# Tuning a nanobody against an Xcc1710-like protein

The starting design was a 119-residue nanobody modelled against an Xcc1710-like domain-containing protein from a Rhodospirillaceae bacterium.

Target sequence: MEITPLVPENRQIVQSYGIGRFKVSQIEYESSIIVLPLRTLSWAVKALNDINYQNLAPILEEDTKIDILLIGCGKSMQLLPRDFSERWRQNSVAVDVMDTGAACRTYNILSAEGRRVAAALIALD

Starting nanobody: QVQLVESGGGLVQAGGSLRLSCGASGTISSFYGMGWYRQASGKQRELVASIFPGDLIIYADSVKGRFTISRDNAKNTVYLQMNSLKPEDTAVYYCKARRNGDDYRENYWGQGTQVTVSS

Here is the predicted structure of the unmutated complex.
Amino acid sequence: MEITPLVPENRQIVQSYGIGRFKVSQIEYESSIIVLPLRTLSWAVKALNDINYQNLAPILEEDTKIDILLIGCGKSMQLLPRDFSERWRQNSVAVDVMDTGAACRTYNILSAEGRRVAAALIALD
Amino acid sequence: QVQLVESGGGLVQAGGSLRLSCGASGTISSFYGMGWYRQASGKQRELVASIFPGDLIIYADSVKGRFTISRDNAKNTVYLQMNSLKPEDTAVYYCKARRNGDDYRENYWGQGTQVTVSS
Repeated sequence: MEITPLVPENRQIVQSYGIGRFKVSQIEYESSIIVLPLRTLSWAVKALNDINYQNLAPILEEDTKIDILLIGCGKSMQLLPRDFSERWRQNSVAVDVMDTGAACRTYNILSAEGRRVAAALIALD
Repeated sequence: QVQLVESGGGLVQAGGSLRLSCGASGTISSFYGMGWYRQASGKQRELVASIFPGDLIIYADSVKGRFTISRDNAKNTVYLQMNSLKPEDTAVYYCKARRNGDDYRENYWGQGTQVTVSS
């Protein structure tokens, strides 16, 4: 008998997103958020240019190791400074930037595959 | 077995400076990050500063511009330079080190060193 692998109870699933809001694992948020492997946090960042190492501290301080950080940068794709990704790579975190909707979908896929992924999602305005 | 040994605490007048050191004993080839936390009497322990690979540094807002964290990788030692000290900086300061495990990070704490800033 083959036993189907169970998804951990705390695994986060981005269920929906909209203007100024997200729904993650039955909980509604009215702000930008950071979705970690086993929990979700409200996030004060409202624009890509406001992102820095300080407001992404949860990625570095989370007890679950994070291999992949998705950044949802709002409605349309934008670029981060070149050395930003290198500093994260030195911490064994691969950073990828995309629009917020794409980041939500990509997070769910990678999380379901058992990857250690986090998503920092700027809310749509 | 890893042990963290803090030093450099003490009594200082407001406006003064102190330098904390935290060294790790034992074999330590894989610390992910090191940092300082503090706990004032009757309050929750709070982050003061952390340093991660690539010199990625995080400070609490209350200490930015006054405190500087640094490390010496050859000695597996982290330092906290505390300048322009204020009475509200009075607390027990704890060293924290983190090591990567398989799926999660292991935390190690020192026993703490008292810092007292008199007015």

Numbering is sequential along each chain, not by antibody convention, and residues belong to the nanobody unless assigned to the target. CDR2 lay across the target's helices, where F52 and L56 joined Y32 of CDR1 around target L60. CDR3 followed the target loop from E62 to K65, bonding to its backbone, while R98 and D103 formed salt bridges with target D63 and R116, respectively.

All structures and binding effects were computed, not measured, and could be mistaken.

## Design 1: F52R and Y104F

F52 had rested against target L60, and Y104 against target T64. In the prediction, F52R with Y104F appeared highly detrimental to binding, so the start remained the working design.

No reliable pose emerged. A charge beside a leucine may have been costly, but the two substitutions were not separated.

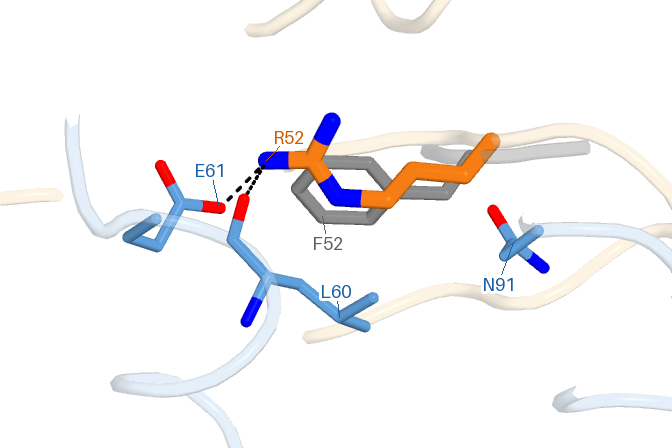
F52R near target L60, E61 and N91, with the old side chain gray, the new one orange and target residues blue. These views use one predicted model apiece and draw its polar contacts as dashes; the description keeps to bonds found in a majority of the models.

## Design 2: P53N and Y59F

P53 had touched target N91 and bonded to it through its own backbone, while the Y59 backbone bonded to target Q54. The computed verdict on P53N with Y59F was stabilizing for binding, and both entered the working design.

The backbone bonds persisted, and R105 gained contact with target L60. Replacing proline may have let CDR2 settle more comfortably, though neither substitution could be credited alone.

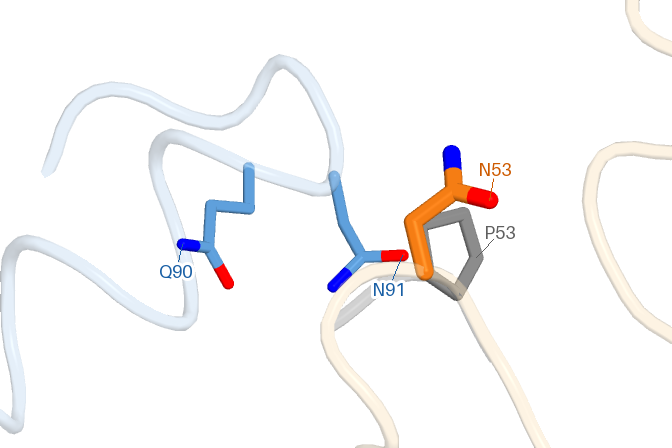
P53N beside target Q90 and N91.

## Design 3: G54R and N100Y

The G54 backbone had bonded to target R87, and N100 had leaned on target K65. Taken together, G54R and N100Y were predicted to disfavor binding and were dropped.

R54 reached target Q90, Y100 added hydrogen bonds to target S92 and the target N91 backbone, and S50 bonded to target E61. However, R98 lost its bond to the target E62 backbone. That loss, or a positive charge near target R87, may have outweighed the gains.

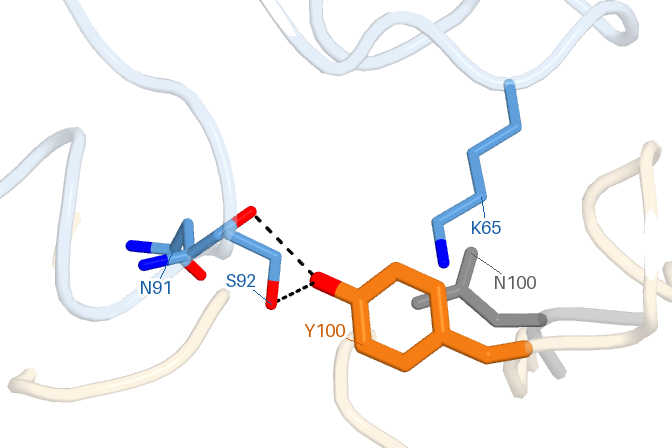
N100Y with target K65, N91 and S92.

## Design 4: F52Y

The F52 ring had made a nonpolar contact with target L60. After F52Y, the predicted affinity was higher, and the substitution joined the working design.

Tyrosine kept that contact and added a hydrogen bond to target E61. It probably suited this site because its ring could cover the leucine while its hydroxyl met the neighboring glutamate.

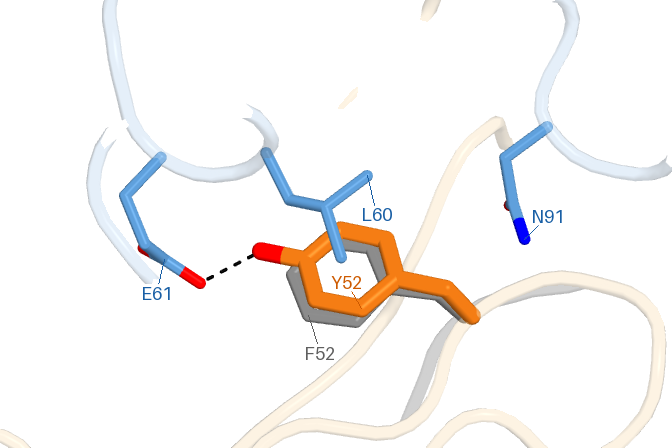
F52Y with target L60, E61 and N91.

## Design 5: F59T and R105N

F59 had only grazed target Q54, whereas R105 had bonded to the target backbone at I59, L60, E62 and D63 and lain against target L60 and K65. When F59T with R105N was evaluated, the prediction was unfavorable, and neither was kept.

T59 still grazed target Q54, but N105 retained only the bonds to target E62 and D63. R98 also lost its salt bridge, and Y32 its contact with target N91. Asparagine was probably too short to replace arginine, although threonine may have contributed.

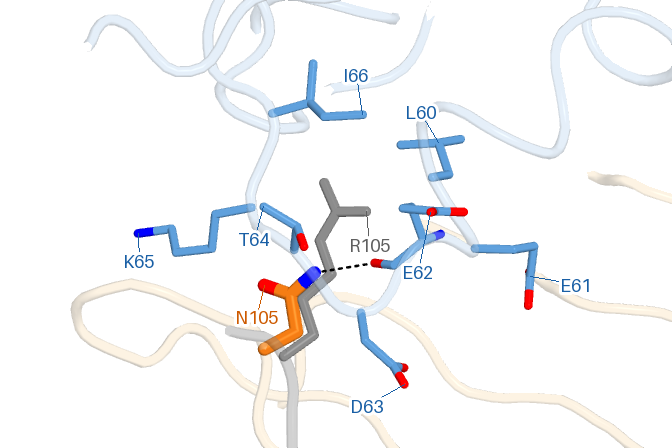
R105N along the target stretch from L60 to I66.

## Design 6: I58S and F59L

I58 had nestled against target Q54, A57 and L60, with F59 at the fringe of target Q54. I58S with F59L appeared detrimental to modelled binding, leaving the working design unchanged.

S58 scarcely reached target Q54 and A57. Small gains elsewhere, including a bond from the L59 backbone to target Q54, did not compensate. The likeliest cost was the loss of isoleucine's nonpolar bulk against the helix.

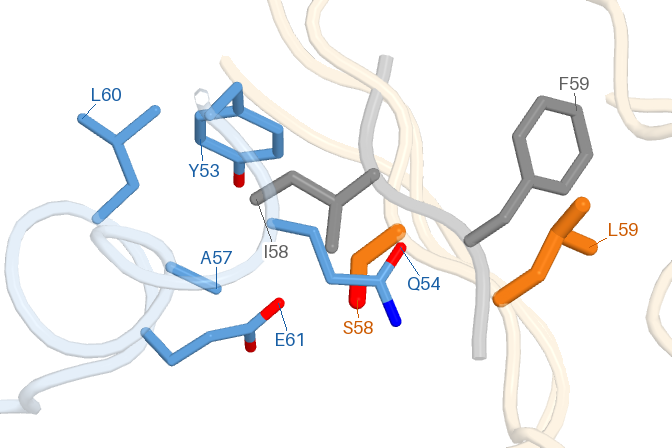
I58S and F59L facing target Q54, A57 and L60.

## Design 7: G54A

G54 had made only glancing contact with target R87 and Q90. Taken on its own, G54A appeared binding-neutral in the prediction, and the working design kept glycine.

Alanine fitted against both target residues. There seemed to be room for a methyl group, but the closer contact brought no clear benefit.

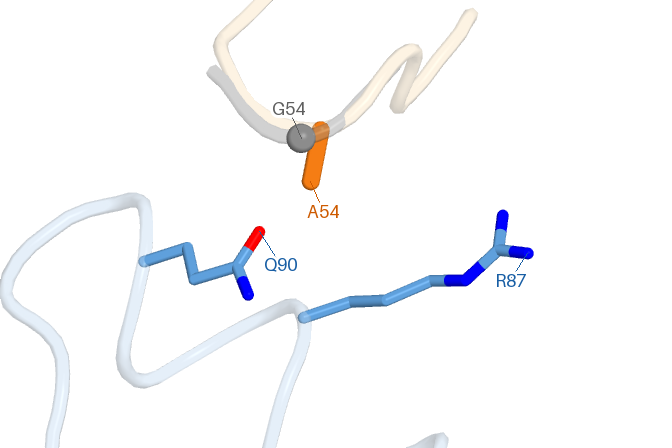
G54A beside target R87 and Q90.

## Design 8: R98K

R98 had bonded to the target backbone at L60, E61 and E62 while pairing with target D63. After R98K, the expected affinity was lower, so arginine stayed.

Lysine held only target E61, losing the salt bridge and the other bonds. Positive charge alone seemed insufficient: arginine's broad guanidinium group can span several acceptors that lysine's compact amine cannot easily reach together.

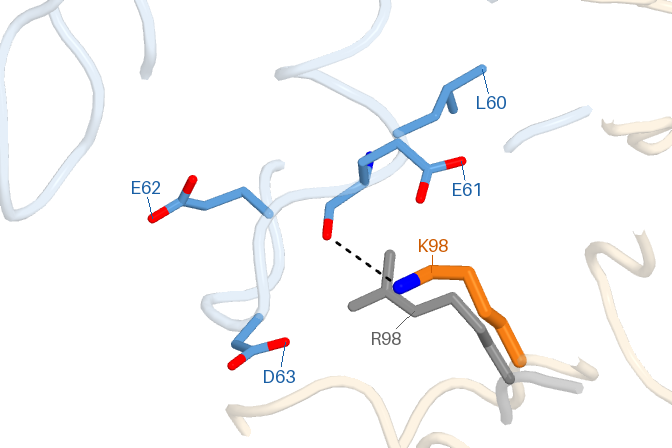
R98K with target L60, E61, E62 and D63.

## Design 9: G54E and I58V

G54 had skimmed target R87 and Q90, and I58 had covered target Q54, A57 and L60. The computed call on G54E with I58V was strongly unfavorable for binding, and both were discarded.

E54 touched target Q90 but formed no salt bridge with target R87. V58 fell short of target L60, and Y32 traded its contact with target N91 for a bond to the target L60 backbone. An unpaired charge and poorer nonpolar contact could both have mattered.

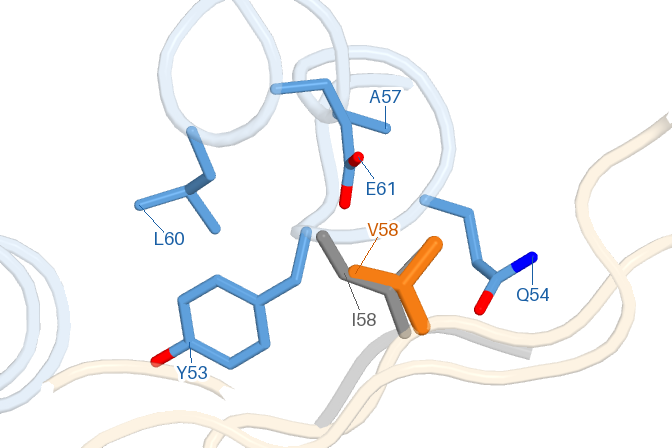
I58V facing target Q54, A57 and L60.

## Design 10: Y32S and N107G

Y32 had rested on target N91, and N107 in CDR3 had hydrogen-bonded to target D63. Y32S with N107G appeared severely detrimental to predicted binding and was not adopted.

Serine hardly reached target N91, and glycine made no lasting contact. Each substitution removed an interaction, and glycine may also have loosened CDR3, so their shares of the loss remained unknown.

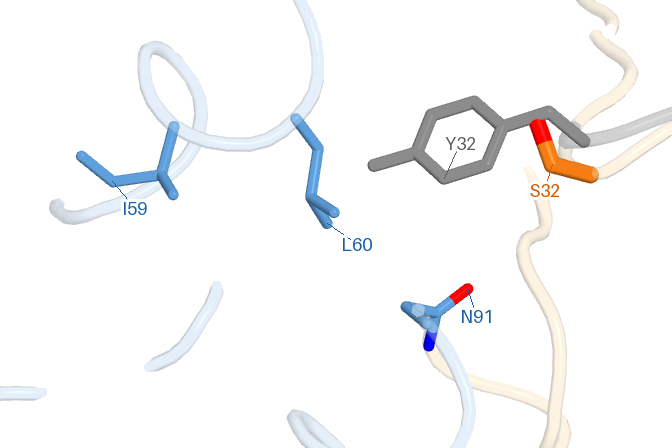
Y32S near target I59, L60 and N91.

## Design 11: F59Q

F59 had sat at the interface edge, just brushing target Q54. The modelled verdict on F59Q was neutral for binding, and phenylalanine remained.

Q59 bonded to target Q54 through its own backbone, as tyrosine and leucine had. This suggested that the contact depended little on the side chain.

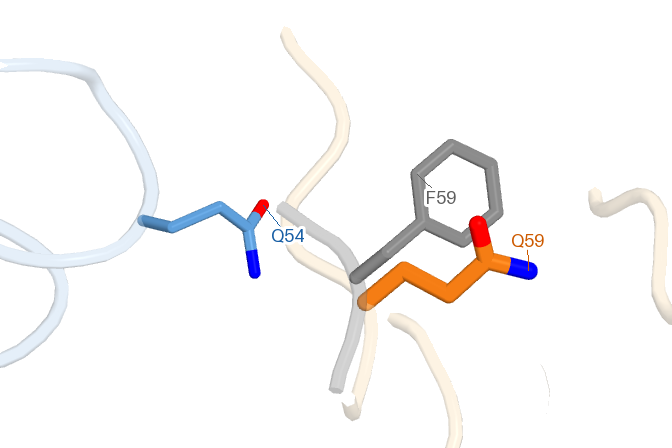
F59Q beside target Q54.

## Design 12: Y52R and N53V

Y52 had engaged target L60 and E61, while N53 had hydrogen-bonded with target Q90 and N91. As a pair, Y52R and N53V were predicted to disfavor binding heavily, and the working design stood.

The complex could not be placed with confidence, leaving no contacts to interpret. Both designs carrying R52 had behaved this way, hinting that the site needed an aromatic ring, although each included a second substitution.

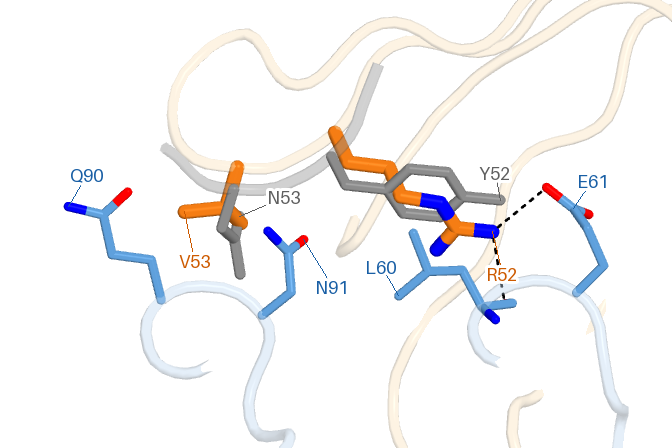
Y52R and N53V near target L60, E61, Q90 and N91.

## Design 13: R105Y

The R105 side chain had bonded to the target backbone at I59, L60 and E62. After R105Y, the computed affinity was lower, and the substitution was set aside.

Tyrosine kept the backbone pairing with target D63 and lay against target D63 and K65, but those side-chain bonds vanished. Aromatic contact apparently could not replace them.

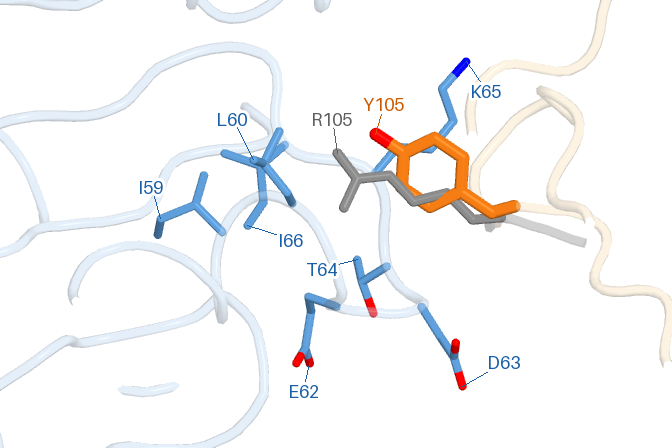
R105Y with target I59, L60, E62, D63 and K65.

## Design 14: G54A and L56I

G54 had lightly touched target R87 and Q90, and L56 had contacted target Y53, L60 and R87. G54A with L56I was evaluated for binding, and the prediction was favorable. Both entered the working design.

A54 sat against target R87 and Q90, while I56 kept target Y53 and R87 but left target L60. Because G54A alone had been neutral, the gain probably came from L56I or from the combination. The contacts did not reveal why.

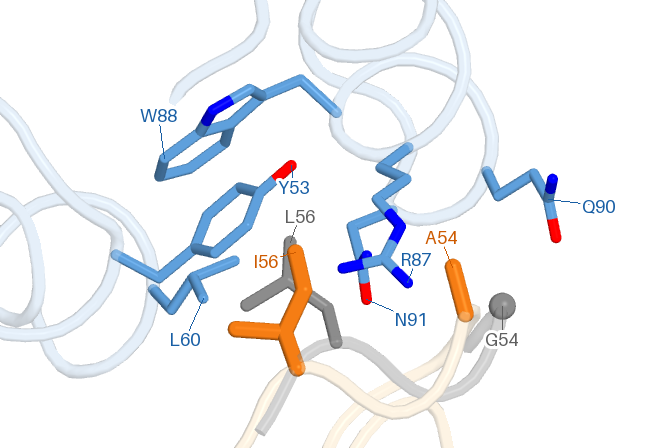
L56I and G54A among target Y53, L60, R87 and Q90.

## Design 15: R105K

R105 had kept its bonds to the target backbone while lying against target L60, D63 and K65. R105K appeared detrimental to predicted binding, so arginine was retained.

Lysine preserved the hydrogen-bond partners but leaned on target E62 in place of target L60. So small a shift did not clearly explain the result; arginine may have made the same bonds with better geometry.

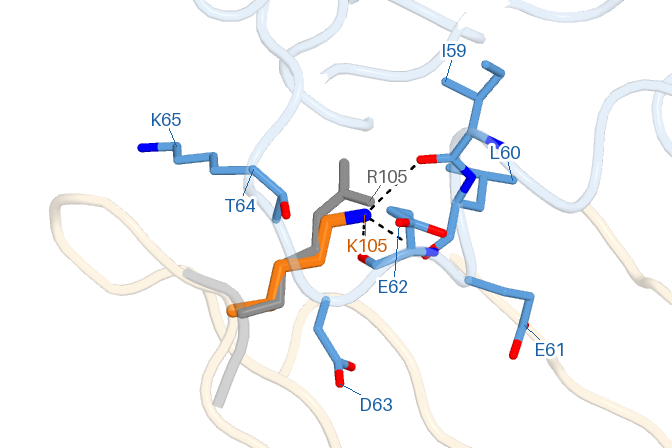
R105K along the target stretch from I59 to K65.

## The final design and what the target favored

The best design was design 14, carrying F52Y, P53N, G54A, L56I and Y59F. Its predicted binding was far better than that of the start, and its interface was modelled with confidence.

Final nanobody: QVQLVESGGGLVQAGGSLRLSCGASGTISSFYGMGWYRQASGKQRELVASIYNADIIIFADSVKGRFTISRDNAKNTVYLQMNSLKPEDTAVYYCKARRNGDDYRENYWGQGTQVTVSS

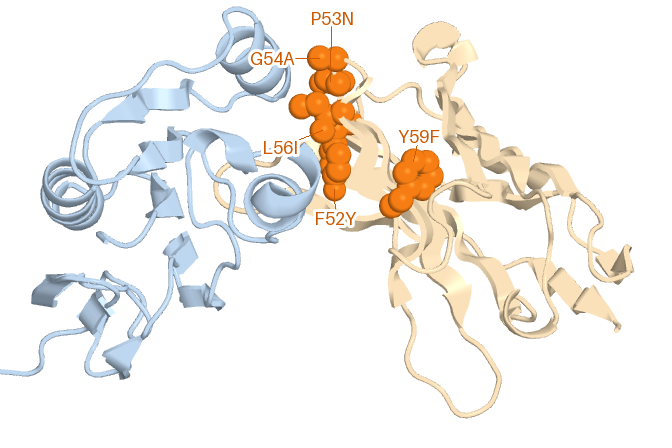
The final complex, with the target pale blue, the nanobody pale orange and side chains that differ from the start as orange spheres.

In CDR3, the predictions favored arginine at both 98 and 105, bonding to the target backbone between I59 and D63. Even lysine was a poorer choice at either position. The salt bridge from D103 to target R116 persisted, but its importance was untested.

Against the helices, they favored tyrosine at 52 to span target L60 and E61, and nonpolar isoleucines at 56 and 58. Asparagine at 53 and a small residue at 54 accompanied the gains, while position 59 accepted either phenylalanine or glutamine.

On the less certain evidence of paired substitutions, the predictions argued against charge at 52 or 54, a smaller side chain at 58, and trimming Y32 and N107 together. Overall, they favored a binder that covered the nonpolar patch around target L60 and held the adjoining loop with arginines.